Client: The target is a carrier domain-containing protein from Kutzneria: MSSISEQTYQELASVILQCGGITVSIHRLSHRGTTFADIGVDSLGMLAVVRELEHRRRVDLGATAAQDCRTPHQLMSRLCEACDGEV

The starting antibody Fv, numbered sequentially along its heavy (HC) and light (LC) chains, is: VH: QVQLVQSGAEVKKPGASVKVSCKASGYPFTLYIINWVRQATGQGLEWMGGMDPADGEAGYAQKFQGRVTMTTNTAISTAYMELSSLRSEDTAVYYCVRARYYWVNGYDIYALEPWGQGTLVTVSS VL: QSVLTQPPSASGTPGQRVTISCSGSSSKLANDPFSWYQQLPGTAPKLLIYSDDERPSGVPDRFSGSKSGTSASLAIGGLQSEDEADYYCAATDGSLLANWVFGGGTRLTVL

Backbone model:
């Protein structure tokens, strides 16, 4: 079970902008074929994004999250599972 | 509240160009695609194209390829549609409209809301 | 080229239920979600239904949608004089910048 809301994608877009200076739409983030590499987030950027989400939500996504989550959907699902009830 | 406010009516001669503006408020402008749809008097809705303000990518309906350009100025949350080489059959109301995202039962769904108020462009000699 | 076909007109009396059809011309439309738009005279279109049968906030529950194969249907129950408008179905192909296709529109008259 996962609930990936518009607000959760809005937050991810904000974090990507803050951490990597990349502006990305919800349309692009939610599209099934989109990877972080497609939008220009490299492995160092992924570490920053994961750490910022962990900080904002006060959760631990695991040591390999930046490597394991190749798509925005994978990261958002992992975040929602860690936060329980995130909308 | 989410709102799209368009520039005022225009009267143009055949062969000229028109540029219609669409100012967005009440939502993060770069997060959503802006579409342009026109409607000739007494006629149906005709999609012209869409534009992602985040990366500047646009897609145009085949009918308008080569005559239409869609751009944005993200600093002022404004989208623009420019149509060149105007003809009398381009007389229409031009709407901007946001493609909003919804998640429904495992699917990413888009629908058009809200719509701007429309801009009448009249092409006459 | 995909085409969405609607009857050009429909009518009903206050309090009755009216149904407006929208038929796709291509088997590709069988999996595409439909949306419906209401256009009152002299106004911009307004979203009534998305994802075949979902109502956005603020749309009365007397408006409902359904889909079967490449055909979609809008039903308006408890018909009111303010429902007199043009109604458009639309679909998109799901591509990144999505191509939108509108039906030709149905003018609903409330008798």
């Amino acid at each position: 079970m996962s609930s990936i809301s518009e607000q959760t994608y809005q937050e991810l877009a904000s974090v990507i902008l803050q951490c990597g200076g990349i502006t990305v739409s919800i349309h692009r983030l939610s599209h099934r074929g989109t990877t972080f590499a497609d939008i220009g987030v490299d492995s160092l950027g992924m570490l920053a994004v994961v750490r910022e989400l962990e900080h904002r939500r006060r959760v631990d996504l695991g040591a390999t999250a930046a490597q394991d989550c190749r798509t925005p959907h994978q990261l958002m699902s992992r975040l929602c599972e860690a936060c329980d009830g995130e909308v | 509240q989410v709102q799209l406010v368009q520039s005022g009516a225009e009267v143009k001669k055949p062969g000229a160009s028109v540029k219609v503006s669409c100012k967005a408020s009440g939502y993060p402008f770069t997060l959503y695609i802006i579409n342009w749809v026109r409607q000739a008097t007494g006629q149906g809705l005709e999609w012209m194209g869409g534009m992602d303000p985040a990366d500047g990518e646009a897609g145009y309906a085949q009918k308008f390829q080569g005559r239409v350009t869609m751009t944005t100025n993200t600093a002022i949350s404004t989208a623009y549609m420019e149509l060149s080489s105007l003809r009398s059959e381009d007389t229409a109301v031009y709407y901007c409209v946001r493609a909003r995202y919804y998640w429904v039962n495992g699917y990413d769904i888009y629908a058009l809301e809200p719509w701007g108020q429309g801009t009448l462009v009249t092409v006459s000699s | 080229q995909s085409v969405l076909t609607q009857p050009p007109s429909a009518s009903g009396t206050p309090g009755q239920r009216v149904t407006i059809s929208c038929s796709g011309s291509s088997s590709k439309l069988a999996n595409d979600p439909f949306s419906w738009y209401q256009q009152l005279p002299g106004t911009a279109p307004k979203l009534l239904i998305y994802s075949d049968d979902e109502r956005p906030s603020g749309v009365p529950d007397r408006f409902s949608g359904s889909k079967s194969g490449t055909s979609a249907s809008l039903a308006i129950g408890g018909l009111q004089s303010e429902d007199e408008a043009d109604y458009y179905c639309a679909a998109t192909d799901g591509s990144l910048l999505a191509n939108w296709v509108f039906g030709g529109g149905t003018r609903l008259t409330v008798l």

Consultant: Every structure and binding outcome here is a prediction drawn from a modelled interface, not a measurement.

Client: How does the mutant HC D52→S compare with the starting design, our baseline?

Consultant: It ranks far lower. In CDR-H2, HC D52 hydrogen-bonds to target S25, whereas the mutant has no reliable docking arrangement. Serine is shorter and uncharged, so it may be unable to sustain that bond.

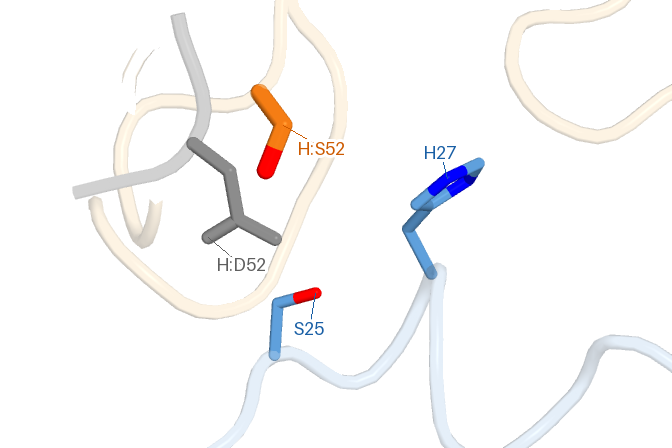
HC D52→S near target S25 and H27, with the old side chain gray, the new one orange and target residues blue. Only one of the repeated predictions is pictured each time, with dashes for its possible hydrogen bonds; the description keeps to bonds found in a majority of the models.

Client: What about HC R100→Y, Y101→R and Y110→R with LC L97→F?

Consultant: Predicted binding is greatly reduced. HC R100 forms a salt bridge with target E6, which neutral tyrosine cannot reproduce. HC Y101 only grazes target I26 and S30, LC L97 grazes target H27, and HC Y110 has no stable contact. The lost charge pair is a plausible cause, but the mutant's placement is uncertain and no replacement is isolated.

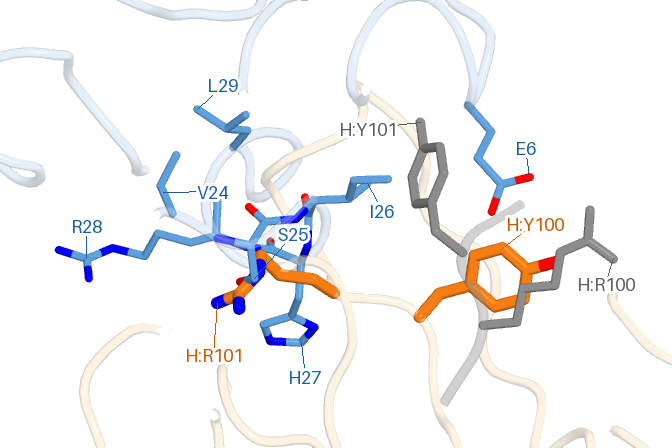
HC Y101→R and R100→Y, overlaid on the baseline pose near target E6 and V24 through L29.

Client: And HC L31→F, Y32→L and Y110→L?

Consultant: That mutant underperforms badly in silico. In CDR-H1, HC L31 rests against target Q10 and I26 and shares a backbone hydrogen bond with I26. HC Y32 hydrogen-bonds to target E6 and Q10 while leaning on E6 and I26. A leucine side chain cannot make those bonds, and phenylalanine may crowd HC position 31, though there is no dependable mutant complex to confirm either idea.

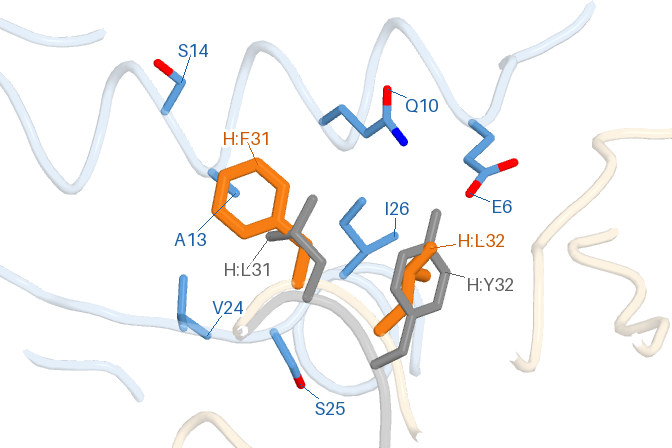
HC L31→F and Y32→L among target residues including E6, Q10 and I26.

Client: Suppose we combine HC Y32→F and D55→R with LC S95→A and L96→I.

Consultant: It scores far below the baseline, and its position on the target is unresolved. Phenylalanine lacks the hydroxyl HC Y32 offers target E6 and Q10. HC D55 pairs with target R28, so arginine could turn attraction into repulsion. LC L96 nestles against target H27, R28 and H31, where isoleucine's branching may fit poorly, while LC S95 merely brushes H27. Any of several changes could be responsible.

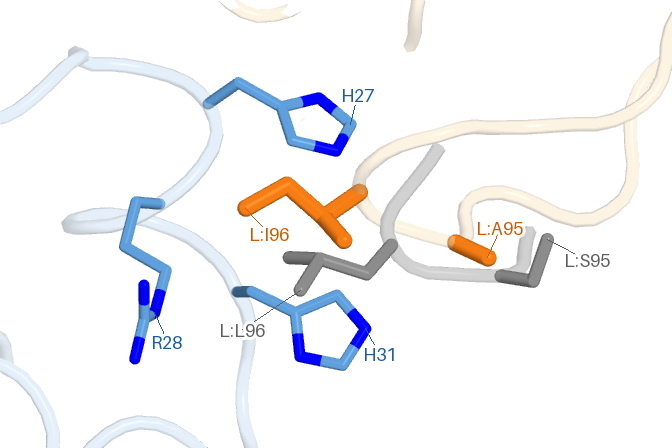
LC L96→I and S95→A, overlaid on the baseline pose beside target H27, R28 and H31.

Client: What does HC Y32→R do alone?

Consultant: The mutant is predicted to bind much more weakly. Arginine might seem a natural partner for target E6, yet no convincing complex emerges. Tyrosine probably suits this site because its ring lies against target E6 and I26 while holding a hydroxyl toward E6 and Q10.

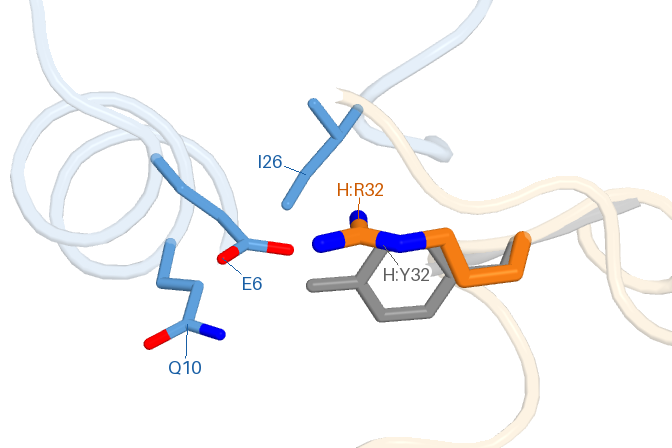
HC Y32→R, overlaid on the baseline pose with target E6, Q10 and I26.

Client: How about HC W103→Y, in CDR-H3?

Consultant: It ranks far higher and becomes the baseline. The tryptophan has no persistent contact, whereas tyrosine settles against target I4. Nearby, HC Y101 gains contact with target S5, and the HC G106 backbone hydrogen-bonds to target R32. The smaller aromatic ring may let the whole loop seat better.

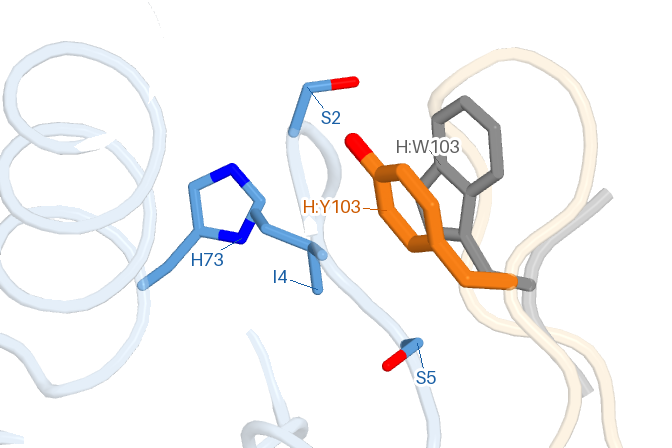
HC W103→Y with target S2, I4, S5 and H73.

Client: From there, what happens with HC L31→A?

Consultant: Predicted binding is sharply reduced. Alanine keeps the backbone hydrogen bond with target I26 but gives up leucine's packing against Q10 and I26. This suggests that the backbone link is not enough, and that the site needs a larger nonpolar side chain to cover it.

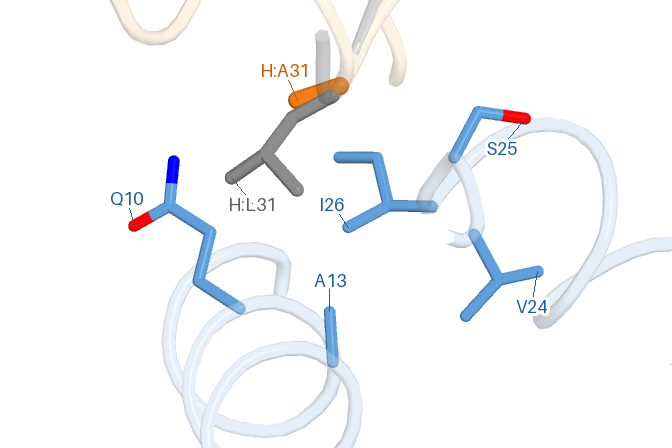
HC L31→A beside target Q10, A13, V24, S25 and I26.

Client: And HC R100→Y, G106→L and Y110→H together?

Consultant: They score far below the baseline. HC Y100 hydrogen-bonds to target S2 and E6, but the salt bridge is gone. HC L106 lies against target H73, M76 and S77, in place of glycine's backbone bond to R32. HC Y110, which in this baseline contacts target H27 and hydrogen-bonds to S30, gives way to a histidine that only skims H27. Neighboring contacts shift too, and the gains apparently fail to repay the losses.

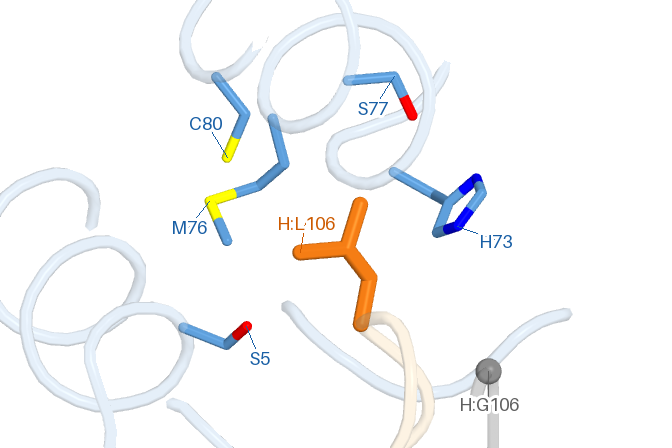
HC G106→L near target H73, M76 and S77, with the baseline binder overlaid on the mutant pose.

Client: What of LC F34→V, G94→N and A98→P?

Consultant: This mutant outperforms the baseline in silico, so all three replacements carry forward. In CDR-L3, two glancing contacts become firmer: LC N94 makes a backbone hydrogen bond to target H31, and LC P98 sits against target H27. LC L96 loses its packing with target R28, and LC position 34 has no stable contact either way. Replacing glycine and adding proline may stiffen the loop usefully, but the credit belongs to the set.

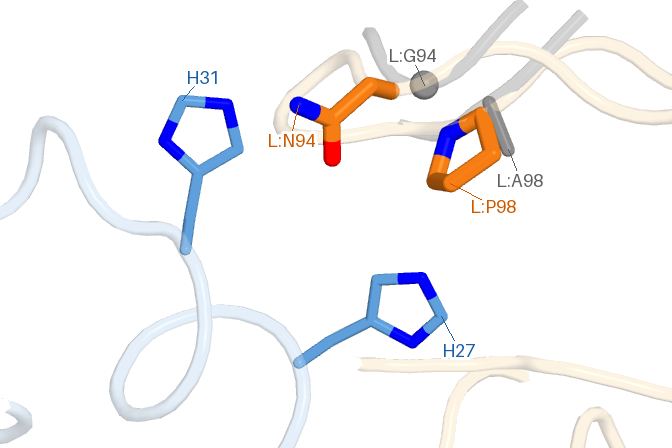
LC G94→N and A98→P with target H27 and H31.

Client: How does HC D108→T fare?

Consultant: It ranks much lower. HC D108 forms a salt bridge with target R32 in the baseline, and the mutant cannot be placed with confidence. Threonine is polar but neutral, so the negative charge is probably what this position supplies.

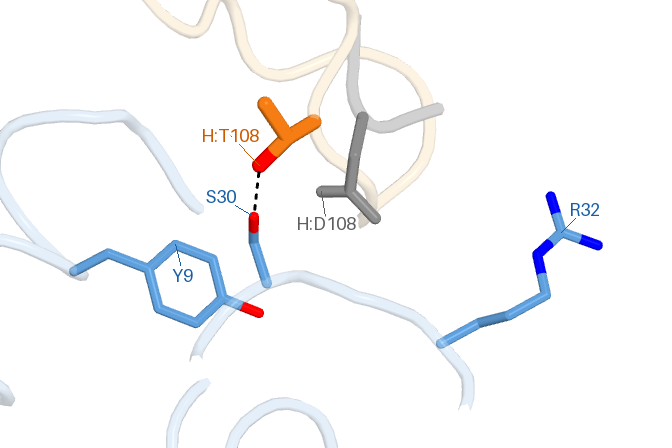
HC D108→T near target Y9, S30 and R32.

Client: Consider HC I33→V and Y103→W with LC P98→S.

Consultant: Predicted binding is reduced. HC V33 still touches target H27, as isoleucine does, but LC S98 loses proline's contact with it. HC W103 reaches target R32 and H73 as well as I4, and LC L96 regains target R28, so broader contact does not ensure a better rank. The result fits the earlier preference for tyrosine, although thinner packing around target H27 could also contribute.

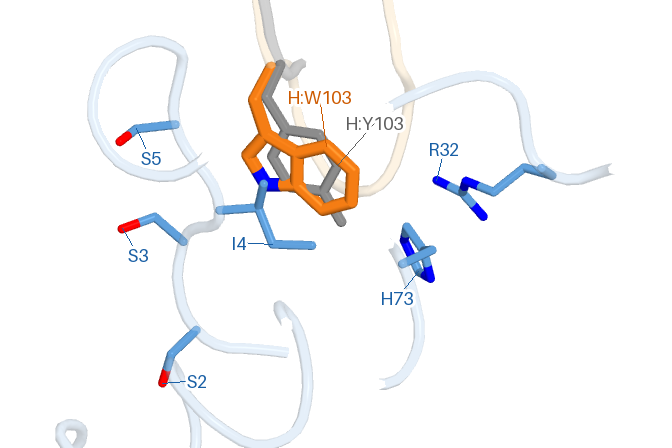
HC Y103→W among target residues including I4, R32 and H73.

Client: What about HC R100→L by itself?

Consultant: It underperforms by a wide margin in silico. Arginine both lies along target E6 and pairs with its charge, while leucine hardly reaches it. HC Y101 also slips off target S5, E6 and Y9 toward H27. New contacts from HC Y102 to target E6 and HC Y103 to target R32 do not compensate, suggesting that the salt bridge helps position the loop.

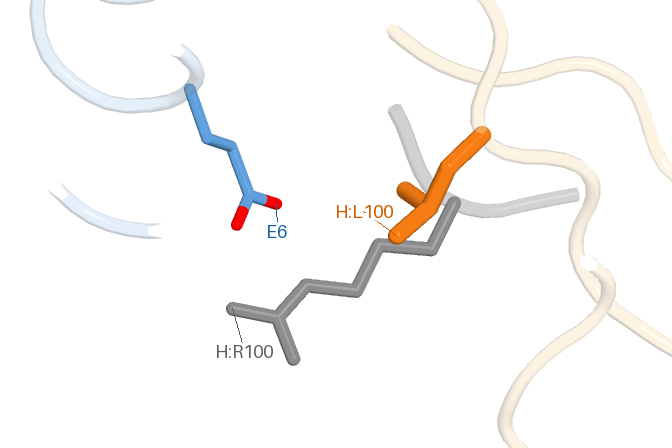
HC R100→L beside target E6.

Client: And HC A54→L and D55→Q with LC S95→T?

Consultant: That combination is predicted to bind far more weakly, with no trustworthy bound structure. Little HC A54 fits against target T23, V24 and S25, where leucine may be too bulky. Glutamine removes the charge that HC D55 presents to target R28. LC S95 only brushes target H27 and H31, making it a less likely cause, though the effects cannot be separated.

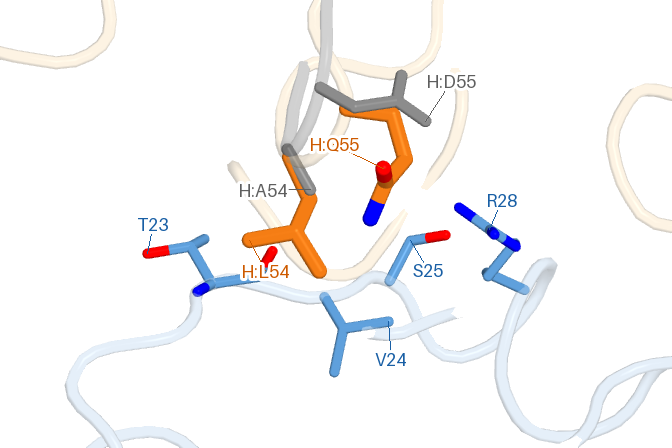
HC A54→L and D55→Q, overlaid on the baseline pose with target T23, V24, S25 and R28.

Client: Where does HC R100→V land?

Consultant: It scores far below the baseline. Short, nonpolar valine cannot form the salt bridge to target E6, and the mutant finds no clear binding mode. Alongside the leucine and tyrosine mutants, this points to a need for arginine's positive charge and reach.

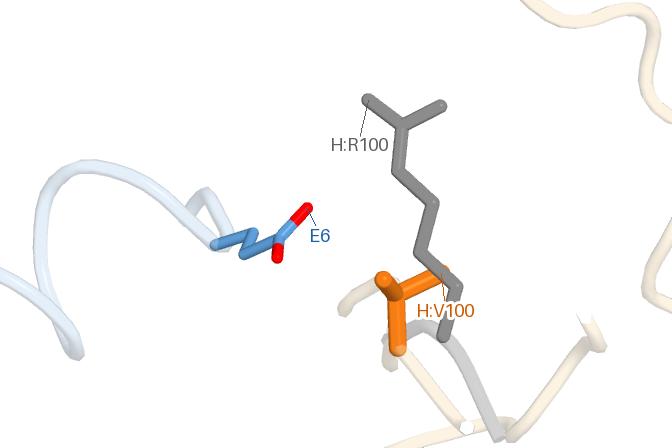
HC R100→V beside target E6.

Client: What comes of HC L31→N and Y101→F with LC S95→G?

Consultant: Predicted binding is heavily reduced. Asparagine puts a polar amide where HC L31 covers target Q10 and I26. HC Y101 by now spreads across target S5, E6, Y9, I26 and S30, and phenylalanine keeps its ring without the hydroxyl. Glycine may loosen CDR-L3. The earlier alanine result makes HC position 31 a suspect, but the mutant's geometry is too uncertain to assign blame.

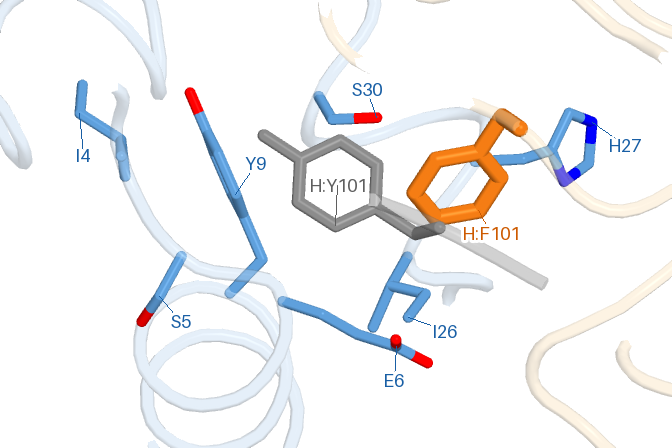
HC Y101→F among target residues including S5, E6, Y9, I26 and S30.

Client: How about HC P28→T, A58→T, Y107→E and I109→T?

Consultant: This mutant ranks higher, and all four replacements are kept. HC Y107 grazes target R32, the other three original residues have no lasting contact, and neither does any new one. LC L96 recovers its packing against target R28. Glutamate might complement the positive charge of target R32 from a distance, but the contacts do not really explain the gain.

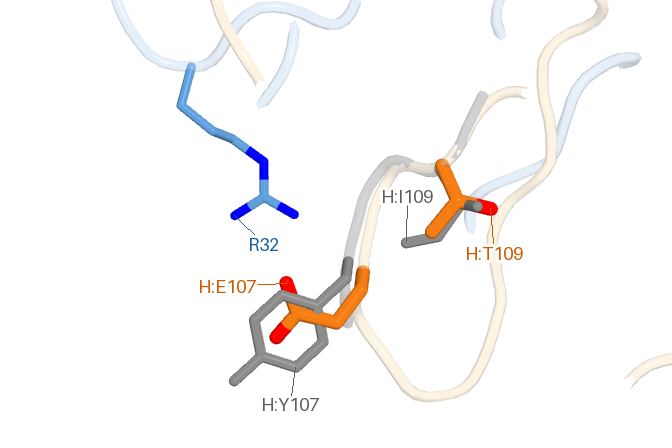
HC Y107→E and I109→T with target R32.

Client: Which design is best overall?

Consultant: That latest mutant, which ranks far higher than the start and has a confidently modelled interface. It carries HC P28→T, A58→T, W103→Y, Y107→E and I109→T, plus LC F34→V, G94→N and A98→P.

Its sequence is: VH: QVQLVQSGAEVKKPGASVKVSCKASGYTFTLYIINWVRQATGQGLEWMGGMDPADGETGYAQKFQGRVTMTTNTAISTAYMELSSLRSEDTAVYYCVRARYYYVNGEDTYALEPWGQGTLVTVSS VL: QSVLTQPPSASGTPGQRVTISCSGSSSKLANDPVSWYQQLPGTAPKLLIYSDDERPSGVPDRFSGSKSGTSASLAIGGLQSEDEADYYCAATDNSLLPNWVFGGGTRLTVL

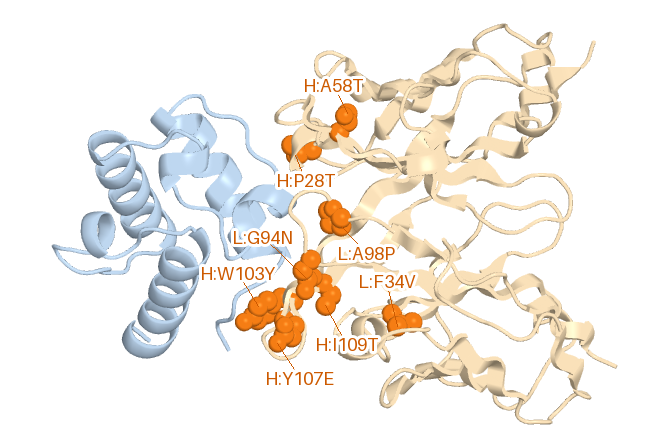
The whole final complex, with the target pale blue, the binder pale orange and side chains that differ from the start as orange spheres.

Client: So what does this target want from a binder?

Consultant: The predictions favor two charge pairs from CDR-H3: positive HC R100 with target E6, and negative HC D108 with target R32. Around target E6, Q10 and I26, they favor leucine's nonpolar bulk at HC 31 and tyrosine's ring and hydroxyl at HC 32. Aspartate at HC 52 suits target S25, and tyrosine is preferred to tryptophan at HC 103, beside target I4. Single replacements support each of these choices.

Other preferences rest on contacts and combined mutants. These include small residues at HC 54 and 106, tyrosines at HC 101 and 110, and nonpolar packing from HC I33 and LC L96 around target H27, R28 and H31, with a backbone bond from LC N94 to H31. The contacts of HC D55 with target R28 and LC P98 with target H27 are less certain, since neither stands out in the final model.

The predictions argue against neutralizing either CDR-H3 charge pair, shrinking HC L31 or D52, or trading the HC Y32 ring for a charge. They favor keeping those anchors intact while adjusting the loop residues around them.